# A nanobody interface with Pas23

Target, Pas23 (possibly a single domain of the protein): MPLGTPVDPAFVLGTREHAERLTEGRHAGVQAALQWLAFSHLPEDLQRFSRPFYQTAAELLIEITVDSPELTTALNSLVEAKDWAVRAGIRAKHGRPGPVARPATVVNPPLFEEPGQ

Starting nanobody: QVQLQESGGGLVQAGGSLRLSCAAAGRNLEILRAGWFRQAPGKEREFVGTMSFLSGSTYYADSVKGRFIISRDNAKNTVYLQMNSLKPEDTAVYYCAAHIRDYDTGTLGMYWGQGTQVTVSS

Folding the sequences together gives this model.
Amino acid sequence: MPLGTPVDPAFVLGTREHAERLTEGRHAGVQAALQWLAFSHLPEDLQRFSRPFYQTAAELLIEITVDSPELTTALNSLVEAKDWAVRAGIRAKHGRPGPVARPATVVNPPLFEEPGQ
Amino acid sequence: QVQLQESGGGLVQAGGSLRLSCAAAGRNLEILRAGWFRQAPGKEREFVGTMSFLSGSTYYADSVKGRFIISRDNAKNTVYLQMNSLKPEDTAVYYCAAHIRDYDTGTLGMYWGQGTQVTVSS
Repeated sequence: MPLGTPVDPAFVLGTREHAERLTEGRHAGVQAALQWLAFSHLPEDLQRFSRPFYQTAAELLIEITVDSPELTTALNSLVEAKDWAVRAGIRAKHGRPGPVARPATVVNPPLFEEPGQ
Repeated sequence: QVQLQESGGGLVQAGGSLRLSCAAAGRNLEILRAGWFRQAPGKEREFVGTMSFLSGSTYYADSVKGRFIISRDNAKNTVYLQMNSLKPEDTAVYYCAAHIRDYDTGTLGMYWGQGTQVTVSS
């Protein structure tokens, strides 16, 4: 976009339009992952938790122009990390979110609380 | 093996409603995020909306905001798309996609359904 033009959303980091432009012609999984990292729709106080993940993904996509299962895996992992970060941010402001449903056999819970540390 | 299955598509008059379902079938799995995409004839697949199962946040394309609602039923490993005030331009094949952790293998992957046709007549 030339200087002095009204801001085009496709050039604003974190918008859906930016994600669509950056991933045009890429594999559907790459497109979906960046769309799921978009953050401009979030409340302002949550956007800061998502922004670093979008920035990292965007930088990777600029540098890695050939799609692969490894690239998709990296992007999917960033989406998961973003979602955990947003959940952690919500916890810090509003108390504990509901537990993530996981089979007990996947987690090694502590046997008991640490005595008076 | 993890599979996603859409259902609930069909023919509906403009102004009408449909509810799409997307169910994850498999052992010992967890949906972390799901979303909906659509593809009209001769057009690129476009984003419709997504919901994080971890944070509960939702995000919709401007073209459907206020008309479409994503919801979930964790017990059934199912995500829904409630489509209200349908317009002819909503006519498309609708695909669900999900990030699913498979606890038998420890893997996280993105899985896609086969698509379900929605046709909105004027």

The site on Pas23 was mostly helical. One stretch ran from A28 to W36 and another from N76 to R87, with helical R16 and the loop residues E24 and H41 also contributing. The nanobody met this surface with all three CDRs and part of its framework. Residues are numbered sequentially along each chain, not by an antibody scheme, and each mutant was built from the working design, meaning the best one up to that point.

All structures and outcomes here are computed predictions, and none was tested by experiment.

## CDR3 beside target N76 and V79

The first mutant was H99F. In CDR3, H99 had rested against target W36, N76 and V79 and hydrogen-bonded to N76. Following this change, the complex was predicted to be far less stable. No reliable placement on the target emerged. Phenylalanine is larger than histidine and cannot make its hydrogen bond, so the ring may have crowded the site with nothing to offer in return.

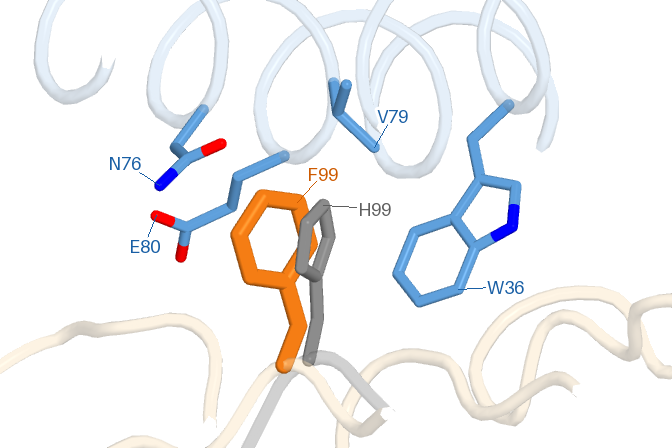
H99F near target W36, N76, V79 and E80, with the old side chain in gray, the new one in orange and target residues in blue. In every panel, a dashed line is a polar contact in that particular model; the text counts only contacts that most of the models share.

H99L replaced the same histidine with an aliphatic side chain. Given this change, the model expected improved binding, and it entered the working design. L99 lay against target N76, V79 and E80, while binder L108 lost touch with E80. The hydrogen bond to N76 was evidently dispensable, and a compact, nonpolar side chain probably fitted beside V79 better than a rigid ring.

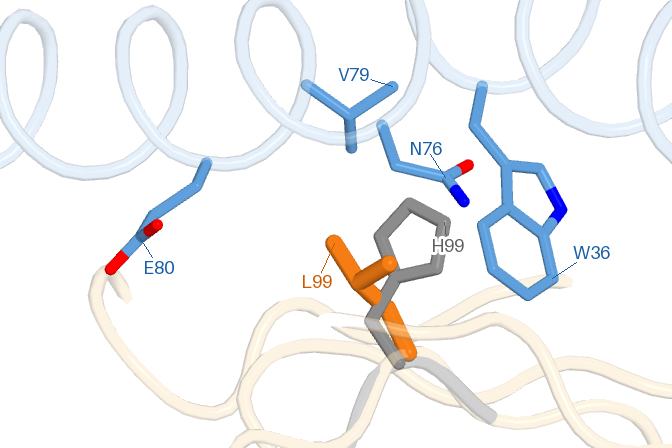
H99L with target W36, N76, V79 and E80.

## CDR2 between target H41 and D83

S52L and Y59G were made together. S52 had hydrogen-bonded to target D83, and Y59 had leaned on target H41. This binder was predicted to underperform the working design. L52 touched D83 without a hydrogen bond, and G59 made no lasting contact. The binder shifted, and its L54 lost both its contact with D83 and its backbone hydrogen bond to target R87. Either change could have been responsible, since one put a hydrocarbon next to a carboxylate and the other left nothing to reach H41.

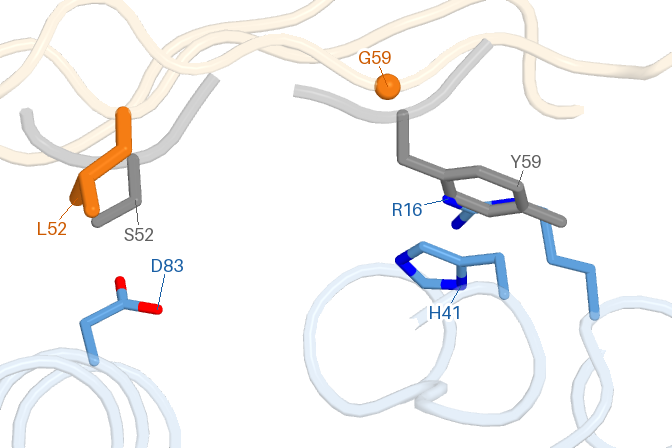
S52L and Y59G with target R16, H41 and D83.

## CDR1 and CDR3 around target W36 and E80

G35L added a side chain in CDR1, where the glycine had only grazed target W36. For this mutant, we expected binding to be far weaker than the working design's. The model could not settle on a bound arrangement. The likely reason was space: the glycine's slight contact may have meant that it was leaving room for the tryptophan.

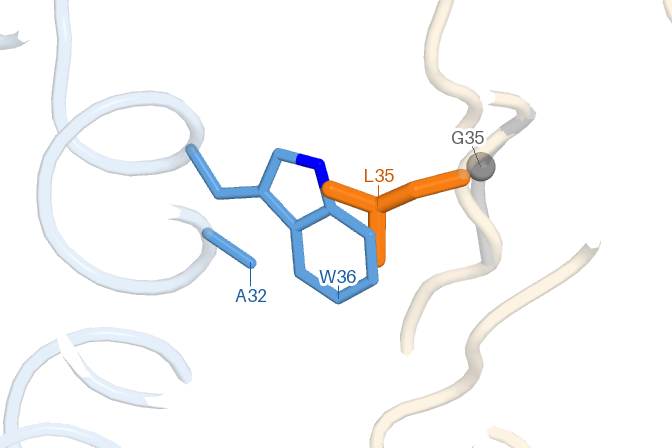
G35L overlaid on the working design's pose, with target A32 and W36.

The next mutant combined R33I and L108H. R33 had lain against target W36 and formed a salt bridge with D83, despite the like charge of nearby K82, and L108 had touched target N76. With both changes applied, contact with the target was predicted to weaken greatly. No dependable complex was found. Removing the salt bridge was a plausible cause, though the histidine's share could not be separated out.

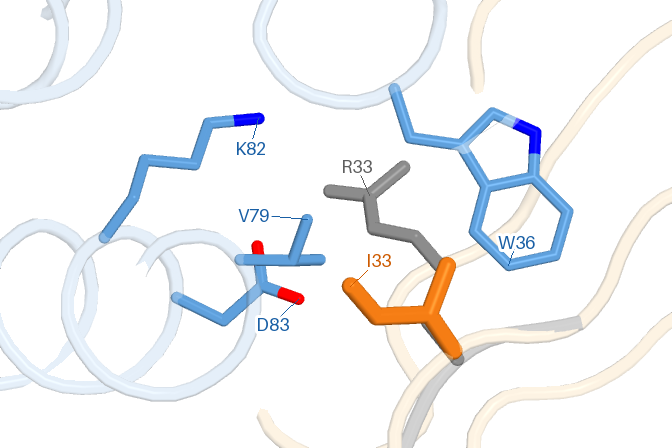
R33I overlaid on the working design's pose, with target W36, V79, K82 and D83.

A97D altered a small residue at the base of CDR3 that had sat against target W36. Following this change, the modelled complex was much less stable. The binder had no well-defined position on the target. Aspartate is larger than alanine and costly to strip of water, which probably made it a poor neighbor for the indole ring.

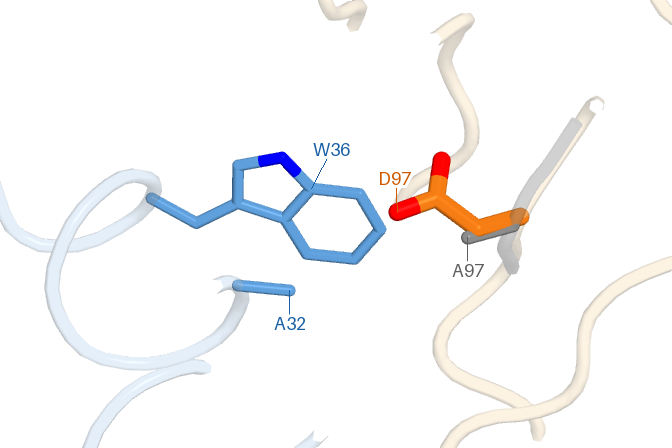
A97D overlaid on the working design's pose, with target A32 and W36.

R101I replaced the CDR3 arginine that had formed a salt bridge with target E80. Given this change, the model expected sharply diminished binding. It produced no trustworthy docking. Isoleucine cannot pair with a carboxylate, which suggested that the salt bridge was an important anchor.

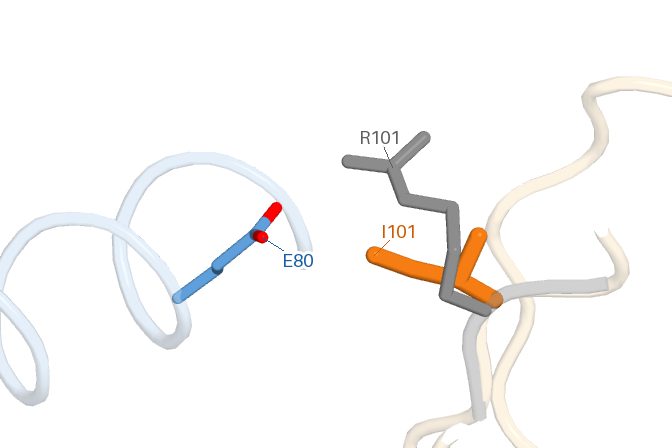
R101I overlaid on the working design's pose, with target E80.

R33E was paired with A98V. R33 had bridged to target D83, close to W36 and K82, whereas A98 had only brushed W36. The binder with both changes was predicted to underperform the working design. E33 still lay against W36 and V98 still brushed it, but the salt bridge was gone. The binder moved, gaining framework contacts with target A28 and Q31 while losing others with R16, W36 and E80. Any attraction between E33 and K82 apparently did not make up for the lost D83 pairing, although the valine may also have contributed.

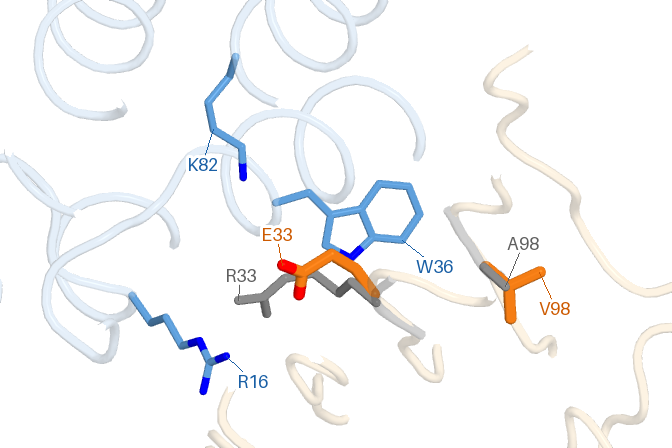
R33E and A98V with target R16, W36 and K82, the earlier binder overlaid on the mutant's pose.

R101L and L108F changed two CDR3 residues, the partner of target E80 and the leucine beside target N76. For this mutant, expected binding was far weaker than the working design's. Its position on the target was left uncertain. Loss of the salt bridge could have been enough, as with R101I, so the result said little about phenylalanine at 108.

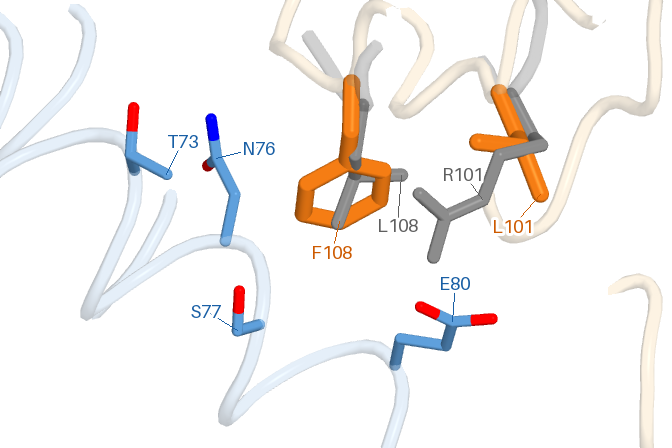
R101L and L108F overlaid on the working design's pose, with target T73, N76, S77 and E80.

R101M swapped the arginine facing target E80 for another long, flexible side chain. With this change applied, contact with the target was expected to weaken severely. Again no credible bound structure appeared. Methionine keeps much of arginine's reach but none of its charge, so the charged, hydrogen-bonding tip was probably what mattered.

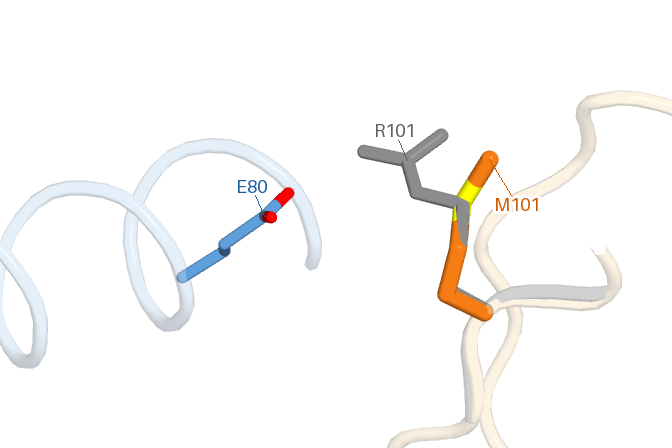
R101M overlaid on the working design's pose, with target E80.

A97Q put a neutral, polar side chain in place of the alanine against target W36. Following this change, the complex was computed to be far less stable. Q97 still touched W36, but binder F37 and T50 no longer rested on it, and F37 also left target A32. New hydrogen bonds from binder N28 and N74 to the backbone of the target's C-terminal stretch did not compensate. Together with A97D, this suggested that extra bulk or polarity here disturbed the close fit around W36, even without a charge.

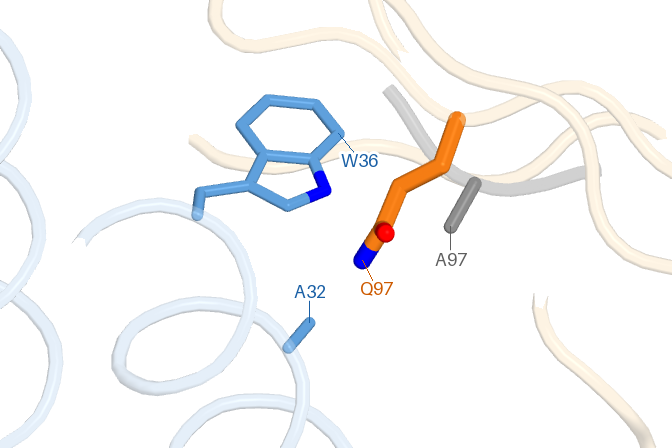
A97Q with target A32 and W36.

## CDR2 against target D83, W84 and R87

L54F came with L108K. L54 had nestled against target D83 and W84, with a backbone hydrogen bond to R87, and L108 had touched target N76. Given these changes, the model expected greatly diminished binding. F54 stayed against D83 and W84, and K108 gained a salt bridge with target E80. However, the binder shifted, losing both the R87 hydrogen bond and the one from its S52 to D83. The bulkier ring may have displaced CDR2, or the lysine may have pulled the binder out of register.

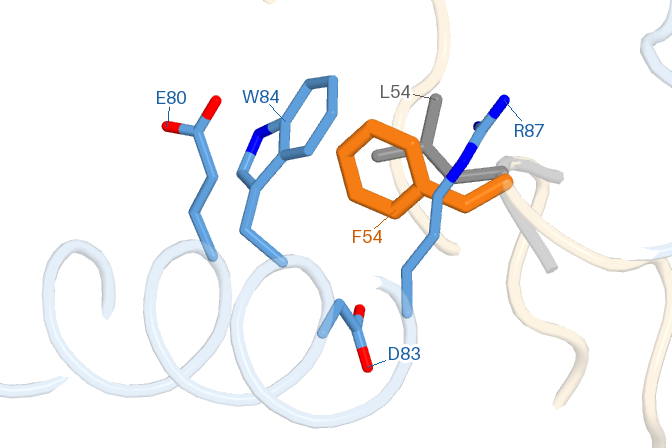
L54F with target E80, D83, W84 and R87, the earlier binder overlaid on the mutant's pose.

L54I and Y59S changed the leucine beside target D83, W84 and R87 and the tyrosine on target H41. This binder was predicted to outbind the working design, and both changes were carried forward. I54 kept the leucine's contacts, including the backbone hydrogen bond, and also rested against R87. S59 stayed in touch with H41 and hydrogen-bonded to both it and target R16. Unlike glycine, serine offered a hydroxyl to these polar neighbors, while isoleucine changed the shape at 54 without adding bulk. Either or both could have produced the gain.

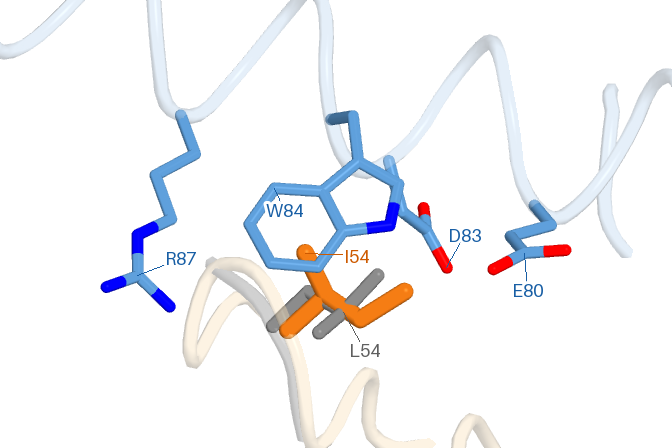
L54I with target E80, D83, W84 and R87.

## The three CDRs along the target's N76 to R87 stretch

L99W enlarged the leucine that had lain against target N76 and V79. For this mutant, we expected much weaker binding than for the working design. W99 touched target T73 and N76 but no longer V79. The binder moved, so that its I54 and S55 stopped resting on target R87 and its L108 left N76. As with phenylalanine, a large aromatic side chain seemed not to fit.

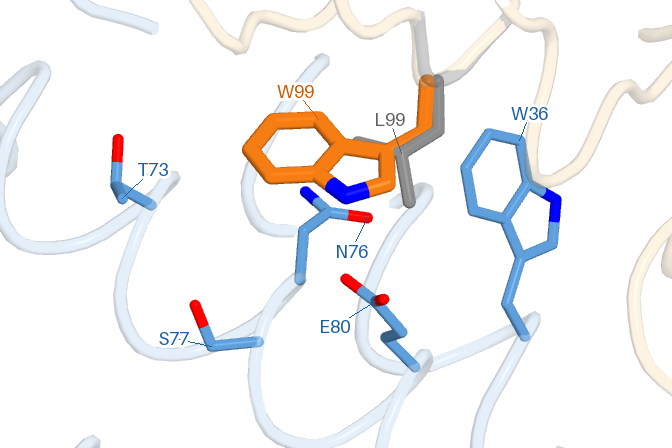
L99W with target W36, T73, N76, S77 and E80, the earlier binder overlaid on the mutant's pose.

G109K changed a CDR3 glycine that had only skimmed target N76. With this change applied, contact with the target was predicted to remain about the same, and the working design kept its glycine. K109 likewise only skimmed N76, and a backbone hydrogen bond appeared elsewhere, between binder Y60 and target R16. The lysine probably pointed into solvent, where it neither helped nor hindered.

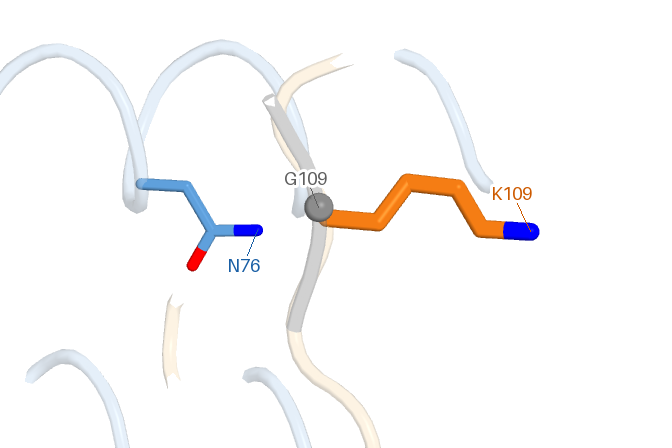
G109K with target N76, the earlier binder overlaid on the mutant's pose.

S55E introduced an acid into CDR2, where the serine had touched target V86 and R87. Following this change, the complex was predicted to be more stable, and E55 joined the working design. It retained both contacts and also lay against target D83, while binder L99 touched target E80 again. The longer side chain may have covered more surface and benefited from the positive charge of R87. No salt bridge was seen, though, and E55 sat near the like charge of D83, so the contacts only partly explained the gain.

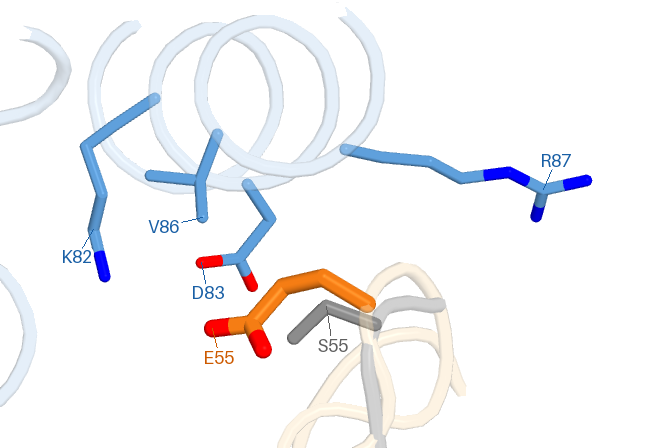
S55E with target K82, D83, V86 and R87, the earlier binder overlaid on the mutant's pose.

L32H replaced a CDR1 leucine that had leaned on target E80. Given this change, the model expected essentially unaltered binding, and the leucine was retained. H32 kept the contact and added a hydrogen bond to E80, while binder L108 lost touch with target N76. These effects may have cancelled, or an exposed hydrogen bond may have offered little over bonding to water.

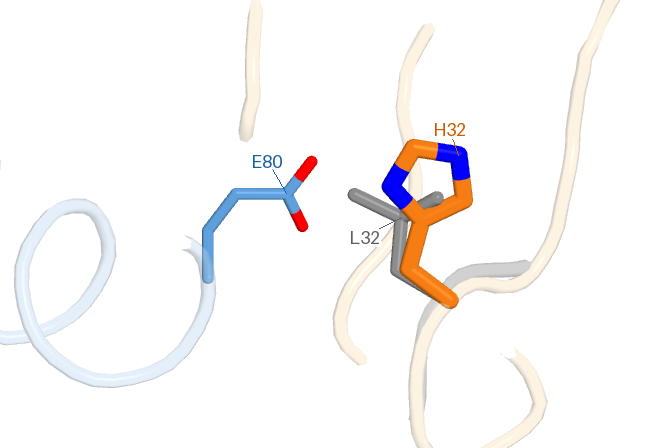
L32H with target E80.

## The interface as a whole

The best design carried L54I, S55E, Y59S and H99L. It was predicted to bind far better than the starting nanobody, and its interface was modelled with confidence.

Final nanobody: QVQLQESGGGLVQAGGSLRLSCAAAGRNLEILRAGWFRQAPGKEREFVGTMSFIEGSTSYADSVKGRFIISRDNAKNTVYLQMNSLKPEDTAVYYCAALIRDYDTGTLGMYWGQGTQVTVSS

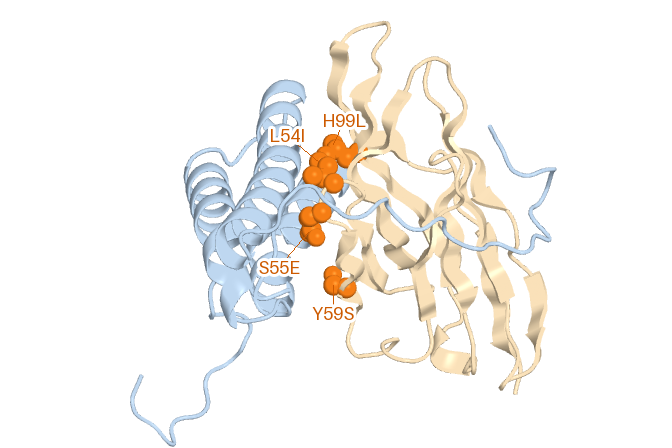
The final complex, with the target in pale blue, the binder in pale orange and the side chains that differ from the start as orange spheres.

The predictions favored a close fit around target A32 and W36, supplied by binder F37, T50, M110 and W112, with G35 and A97 staying small. Beside target N76 and V79, position 99 did best with leucine. The target's acids called for partners: R101 for E80, on the clearest evidence, and R33 and S52 for D83, although those two were changed only alongside other residues.

In CDR2, the favored combination was a branched aliphatic residue at 54 against target W84 and R87, glutamate at 55 beside V86 and R87, and serine at 59 bonding to R16 and H41. Positions 32 and 109 each tolerated a polar replacement without benefit. The predictions argued against larger side chains at 35 and 97, large aromatic rings at 99, removing the charge at 101, and gaining a new contact at the cost of displacing CDR2 from target D83 and R87.